# Reading a minibinder's interface with PYL4

PYL4 is a receptor for the hormone abscisic acid in flowering plants. The site considered here combines one face of a helix with several neighbouring loops, forming a hydrophobic patch bordered by charged side chains. A 63-residue minibinder meets it mainly through its third and fourth helices and the tail that follows them.

The target sequence: MTSLSITWPICKKAVARHHEHAVGLNQCCSAVVQAVRAPVAAVWSVVRRFDQPQAYKRFVRRCDVVVGDGDVGTMREVSVVSGLPAATSTERLEILDDERHVLSFRVVGGDHRLANYRSVTTLHQDGGSGGGRTVVVESYVVDVPPGNTTEETRVFVDTIVRCNLQSLARTAQASSAAASGGQPVTK

The starting binder: SYEERLKKFPEEERKELEKAVLTLVGGDSEEPKEDAKLLKQAAAEWGIRAFLNLKMTFFPSAA

Computed backbone of the complex, before any changes:
């Protein structure tokens, strides 16, 4: 078994373990890190909505939950930007840990040729008692498609993930700014 | 620059790349410009044809 261990200075050991993927010979994996100027709770409130990936993901047109009610095992059908007709991806929620801020899903079907894609997203507080900054880590594993190299696949997927995480940062920062300007959302 | 690297590819490939990027990012707002830049940088790094093959794998369109 080949695995990639990702150790991030900001990740607690227990949460960092979720980014340890078993990587097969014809698979690639990577991780992308994004700083967000918003509290962990604000960023998590966006990330945790498995039924609303379009709230921050740049290449999602529409999402419908087709199985489940938001718990582990929930399946969503995502319509992606691809021209006409739209392509779909069916994805299953594998981890939703509100305490530790861990979300993981797998692609289980669709009319794309992506195979065995799974990802893990974790959030980490950065900024001490102020609590105003979050570090987001998203890692993935996926089969290397026929006709492409591992390195080509990694660069492409990293780019897509980076676009989505930059959008997450903008979305969460905008929501946090609105809350500070109006009535704060507290728990 | 990635722009200079892209000019080394055939004109047909560059036109296909522009179309693919526009399809993925859509309009003319400021947010799509950064996405488009990142996508083109990826294409410049590993080749337009390789990028287009991956785009079709992840974001297929009708045949």
């Amino acid at each position: 078994m080949t695995s990639l261990s990702i150790t991030w200075p900001i990740c607690k050991k227990a949460v960092a373990r979720h980014h340890e993927h078993a990587v097969g010979l014809n698979q690639c994996c990577s991780a992308v890190v994004q700083a967000v100027r918003a509290p962990v709770a604000a960023v998590w409130s966006v990330v945790r909505r498995f039924d609303q990936p379009q709230a921050y993901k740049r290449f999602v047109r529409r999402c419908d939950v087709v199985v489940g009610d938001g718990d582990v095992g929930t399946m969503r059908e995502v319509s992606v930007v691809s021209g006409l007709p739209a392509a779909t991806s069916t994805e299953r929620l594998e981890i939703l840990d509100d305490e530790r801020h861990v979300l993981s899903f797998r692609v289980v079907g669709g009319d794309h040729r992506l195979a065995n894609y799974r990802s893990v997203t974790t959030l980490h507080q950065d900024g001490g008692s102020g609590g105003g900054r979050t570090v987001v880590v998203e890692s993935y594993v996926v089969d290397v498609p026929p006709g492409n190299t591992t390195e080509e696949t990694r660069v492409f997927v990293d780019t897509i993930v980076r676009c989505n995480l930059q959008s997450l940062a903008r979305t969460a920062q905008a929501s946090s700014a609105a809350a500070s300007g109006g009535q704060p959302v507290t728990k | 620059s990635y722009e200079e690297r892209l000019k080394k590819f055939p004109e047909e490939e560059r036109k296909e790349l522009e179309k693919a990027v526009l399809t993925l990012v859509g309009g003319d707002s400021e947010e799509p410009k950064e996405d488009a830049k990142l996508l083109k940088q990826a294409a410049a790094e590993w080749g337009i044809r390789a990028f287009l093959n991956l785009k079709m794998t992840f974001f297929p369109s009708a045949a």

Every structure and outcome here is computed, and none is measured. Each trial mutates the working design, meaning the best-ranked variant so far, and is compared with it.

## The tail

Trial 1 tests a claim: Phe59→His in the binder would impair recognition of PYL4. True? True, and the predicted loss is large. Binder Phe59 lies just past helix 4, nestled against the target's own Phe59 along with Val80, Phe156 and Ile160. With histidine, the binder has no reliable placement. A smaller, more polar ring probably suits these oily neighbours poorly.

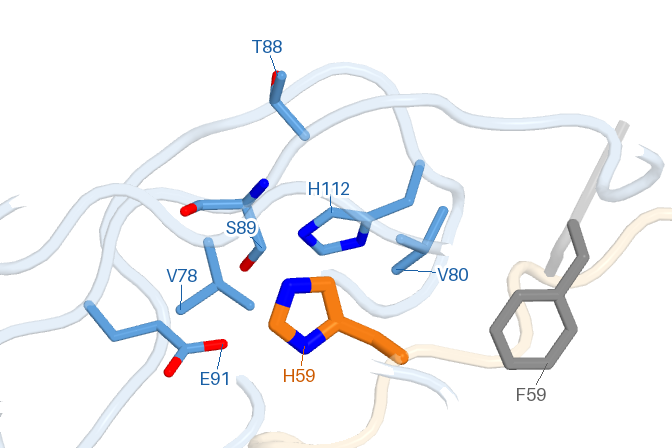
Phe59→His, with the old binder overlaid on the new pose, the old side chain gray, the new one orange, and target residues including Val78, Val80 and His112 blue. Here and below, any dashes link polar atoms that lie close in one sampled model; only those that persist from model to model count as bonds in the text.

Would Ala62→Leu, in trial 2, make the binder better? Probably not; predicted binding is far worse. Further along the tail, Ala62 rests against target Pro85, while the leucine variant settles into no dependable pose. This spot beside a target loop may lack room for a bulky, branched side chain.

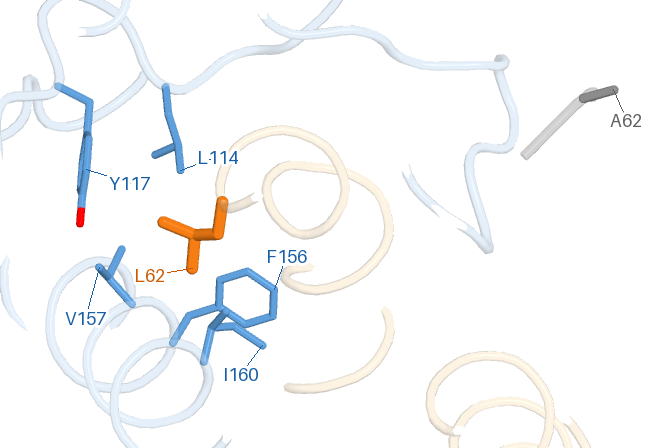
Ala62→Leu, with the old binder overlaid on the new pose, near target Leu114, Tyr117 and Phe156.

## Helices 3 and 4

In which direction does trial 3, Asp35→Phe/Ala50→Tyr, push binding? Steeply downward, in the prediction. On binder helix 3, Asp35 forms a salt bridge with target Arg58 and touches Cys163. On helix 4, Ala50 sits against target Glu152, and its backbone hydrogen-bonds to Asn148. With both rings installed the pose becomes uncertain, and this trial alone cannot divide the blame.

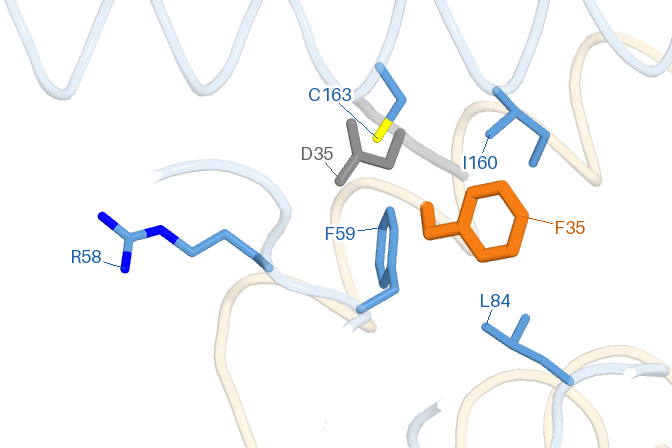
Asp35→Phe, shown with target residues including Arg58, Phe59 and Cys163.

Is it true that Leu38→Lys, in trial 4, would impair recognition? Yes, modelled recognition suffers badly. Leu38, on helix 3, lies against target Arg162 and Cys163, and the lysine variant cannot be placed with confidence. A likely explanation is that it trades hydrophobic packing for a positive charge next to an arginine.

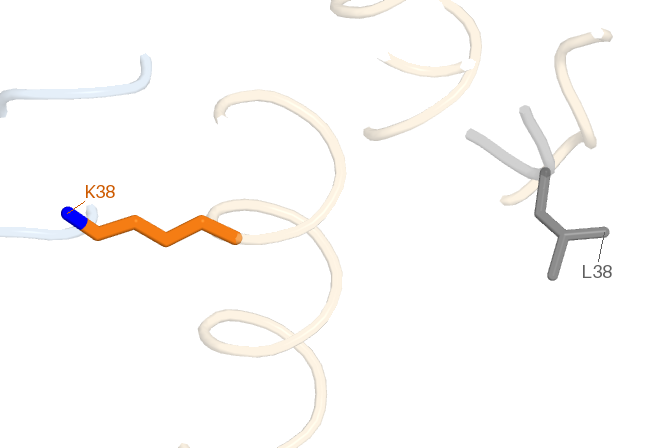
Leu38→Lys, with the old binder overlaid on the new pose and no target residue near enough to draw.

Would Ala50→Tyr alone improve the binder in trial 5? Probably not; it looks far worse in the prediction. Alanine's close approach to target Asn148 and Glu152 gives way to an uncertain pose, suggesting that tyrosine is too big for the gap. This mutation is enough to cause a loss like that of trial 3, though that does not clear Asp35→Phe.

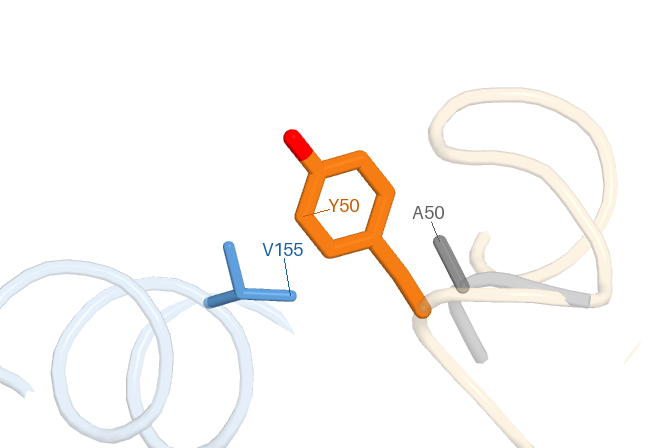
Ala50→Tyr, with the old binder overlaid on the new pose, beside target Val155.

Which way does Asp35→Leu move binding in trial 6? Predicted binding falls sharply. Leucine is roughly the shape of aspartate but cannot form its salt bridge with target Arg58, and no trustworthy pose emerges. Both variants that remove this charge fare badly, which suggests that the pairing helps hold helix 3 in place.

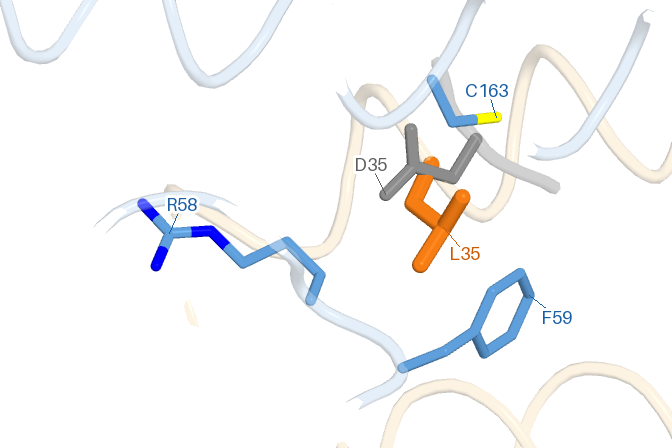
Asp35→Leu, shown with target Arg58, Phe59 and Cys163.

Trial 7 tests the statement that Phe58→Leu would impair recognition. Does it hold? It does, with a large computed loss. Phe58 ends helix 4 among target Leu114, Phe156 and Val157, whereas the leucine variant's position is unresolved. Leucine is hydrophobic too, so the ring's reach and flat face appear to matter. The starting sequence remains the working design.

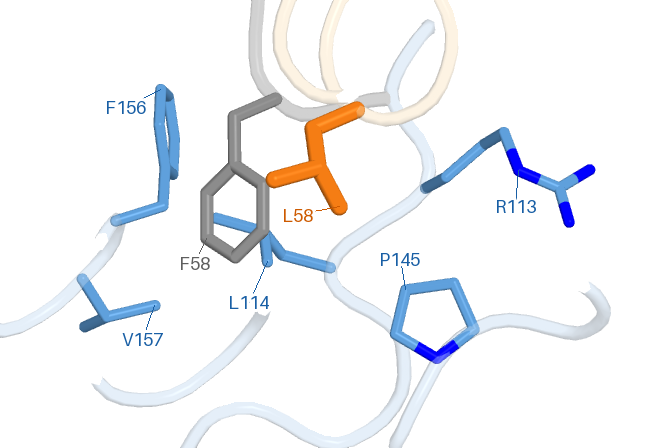
Phe58→Leu, shown with target residues including Leu114, Phe156 and Val157.

## Beside the target's loops

Would Met56→Glu/Ala62→Ser make a better binder in trial 8? Probably, yes; predicted binding improves, and both mutations enter the working design. Met56, on helix 4, has no consistent contact with PYL4, while glutamate just grazes target Arg113, whose charge is opposite. In the tail, alanine's packing on target Pro85 is replaced by a hydrogen bond from serine to that residue's backbone, plus contact with Leu84. Serine stays small while adding a polar group, but either mutation could account for the gain.

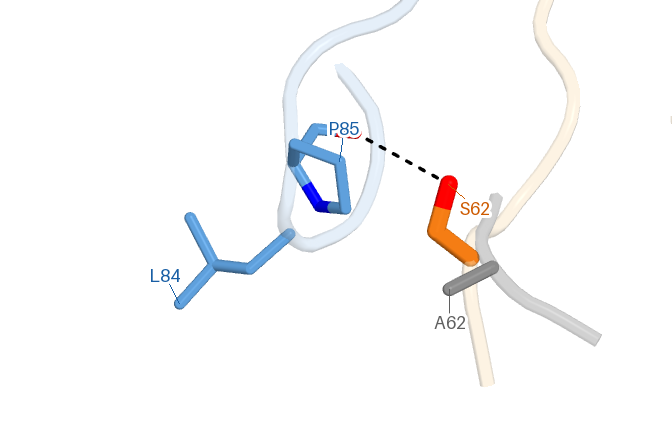
Ala62→Ser, shown with target Leu84 and Pro85.

Where does Pro32→Ala send binding in trial 9? Upward, by the prediction, so it joins the working design. Both residues, early in helix 3, only brush target Arg58. Elsewhere, binder Thr57 gains a hydrogen bond to target Arg113. Alanine may let the helix settle more comfortably, but the local contacts do not explain the improvement.

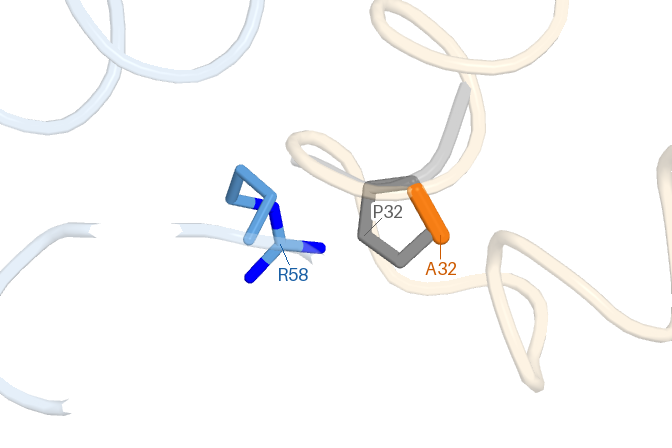
Pro32→Ala, shown with target Arg58.

## Along the target's helix

In trial 10, the claim is that binder Phe59→Leu would impair recognition. True? True, and by a wide predicted margin. The phenylalanine's fit against target Phe59, Val80, Phe156 and Ile160 gives way to a poorly defined complex. Histidine offers a ring and leucine offers hydrophobicity, yet this pocket seems to need the two together.

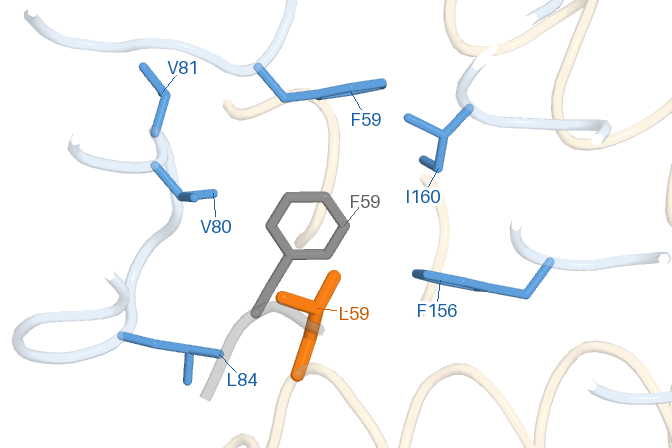
Binder Phe59→Leu, shown with target residues including Phe59, Val80, Phe156 and Ile160.

Would Lys55→Glu help in trial 11? Probably not; computed binding is much worse. Lys55, on helix 4, leans on target Phe156, and the glutamate variant finds no convincing pose. The lysine has no salt bridge with the target to lose. Its long hydrocarbon stem may cover the ring in a way that a shorter, negatively charged side chain cannot.

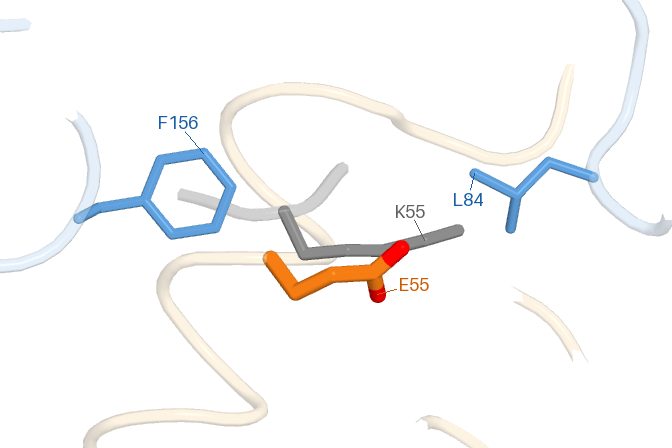
Lys55→Glu, shown with target Leu84 and Phe156.

In which direction does Leu38→Met push binding in trial 12? Nowhere much; the prediction stays put, and the working design keeps leucine. Methionine preserves the contacts with target Arg162 and Cys163 and also reaches Gln166. Meanwhile, binder Ser61 loses a backbone hydrogen bond to target Gly83, and binder Ala63 comes away from target Pro85. Set beside the lysine result, this suggests that position 38 tolerates a new shape if it stays hydrophobic.

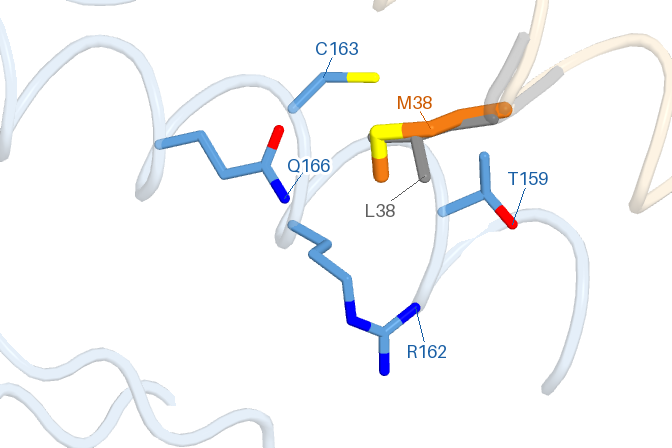
Leu38→Met, shown with target Thr159, Arg162, Cys163 and Gln166.

Is it true that Trp46→Ile, in trial 13, would impair recognition? Not true; recognition is predicted to improve, and isoleucine is carried forward. On helix 3, tryptophan contacts target Glu151, Glu152 and Val155, while isoleucine keeps Glu152 and Val155. A compact aliphatic side chain may fit better against the valine at this acidic edge. Binder Thr57 also loses the hydrogen bond it gained in trial 9, so a design can improve while shedding contacts.

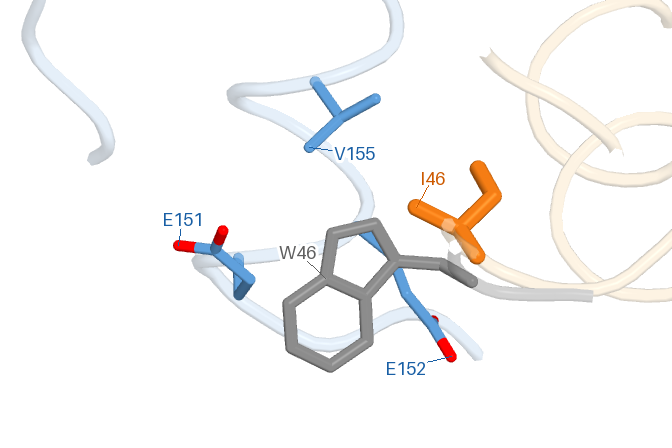
Trp46→Ile, shown with target Glu151, Glu152 and Val155.

## Where helix 4 meets the tail

Would Ser61→Ala make the binder better in trial 14? Probably not; predicted binding looks about the same, so serine stays. This tail serine skims target Gly83 and Leu84, whereas alanine makes a backbone-to-backbone hydrogen bond with Gly83. Such a bond needs no side-chain hydroxyl, and here it brings no clear advantage.

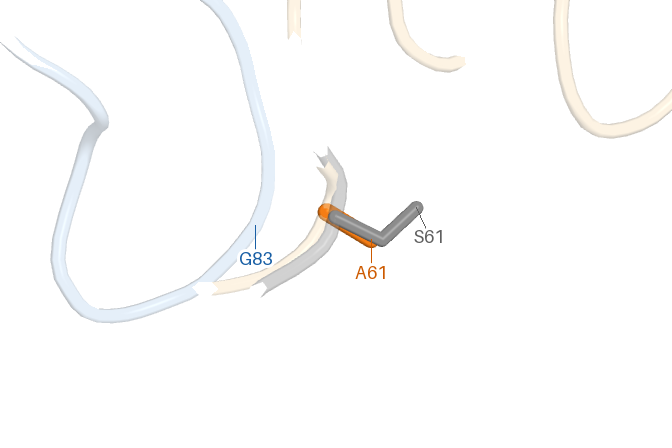
Ser61→Ala, shown with target Gly83.

Which way does Phe58→Tyr move binding in trial 15? Neither way; modelled binding holds roughly steady, and phenylalanine is retained. Tyrosine meets the same target residues, Leu114, Phe156 and Val157. The added hydroxyl seems to be tolerated, and the contrast with leucine supports the need for an aromatic ring.

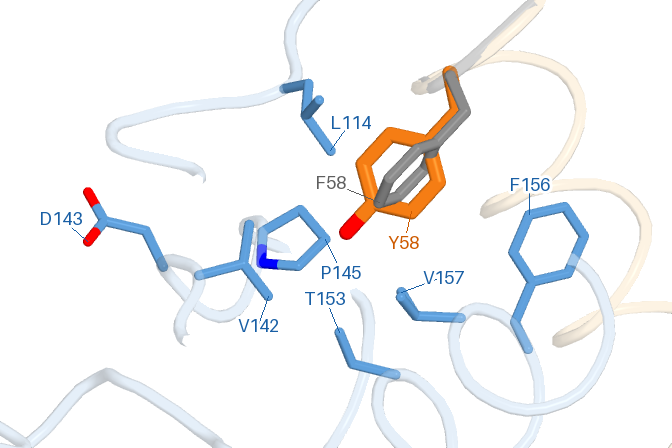
Phe58→Tyr, shown with target residues including Leu114, Pro145, Phe156 and Val157.

## The whole interface

The best design overall comes from trial 13 and carries Pro32→Ala/Trp46→Ile/Met56→Glu/Ala62→Ser. It ranks far above the start, and its interface is predicted with confidence.

Its sequence: SYEERLKKFPEEERKELEKAVLTLVGGDSEEAKEDAKLLKQAAAEIGIRAFLNLKETFFPSSA

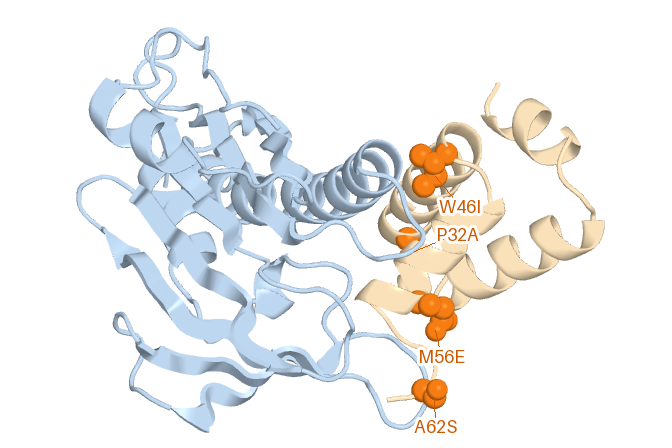
The final complex, with PYL4 pale blue, the binder pale orange, and side chains that differ from the start as orange spheres.

The predictions favor a hydrophobic core around target Phe156, built from binder Phe51, Leu54, Lys55, Phe58 and Phe59, although Phe51 and Leu54 are never varied. Among the residues tried, binder position 59 needs phenylalanine, 58 accepts phenylalanine or tyrosine, and 55 prefers lysine to glutamate.

Around that core, they favor aspartate at binder position 35 to pair with target Arg58, leucine or methionine at 38, isoleucine over tryptophan at 46, and alanine over proline at 32. Small side chains suit the close approaches: alanine at 50, and alanine or serine at 62, with serine's benefit seen only alongside glutamate at 56.

The changes to avoid, by these predictions, are replacing either ring at 58 or 59 with leucine, putting histidine at 59, adding bulk at 50 or 62, removing the negative charge at 35, placing a positive charge at 38, and reversing the charge at 55.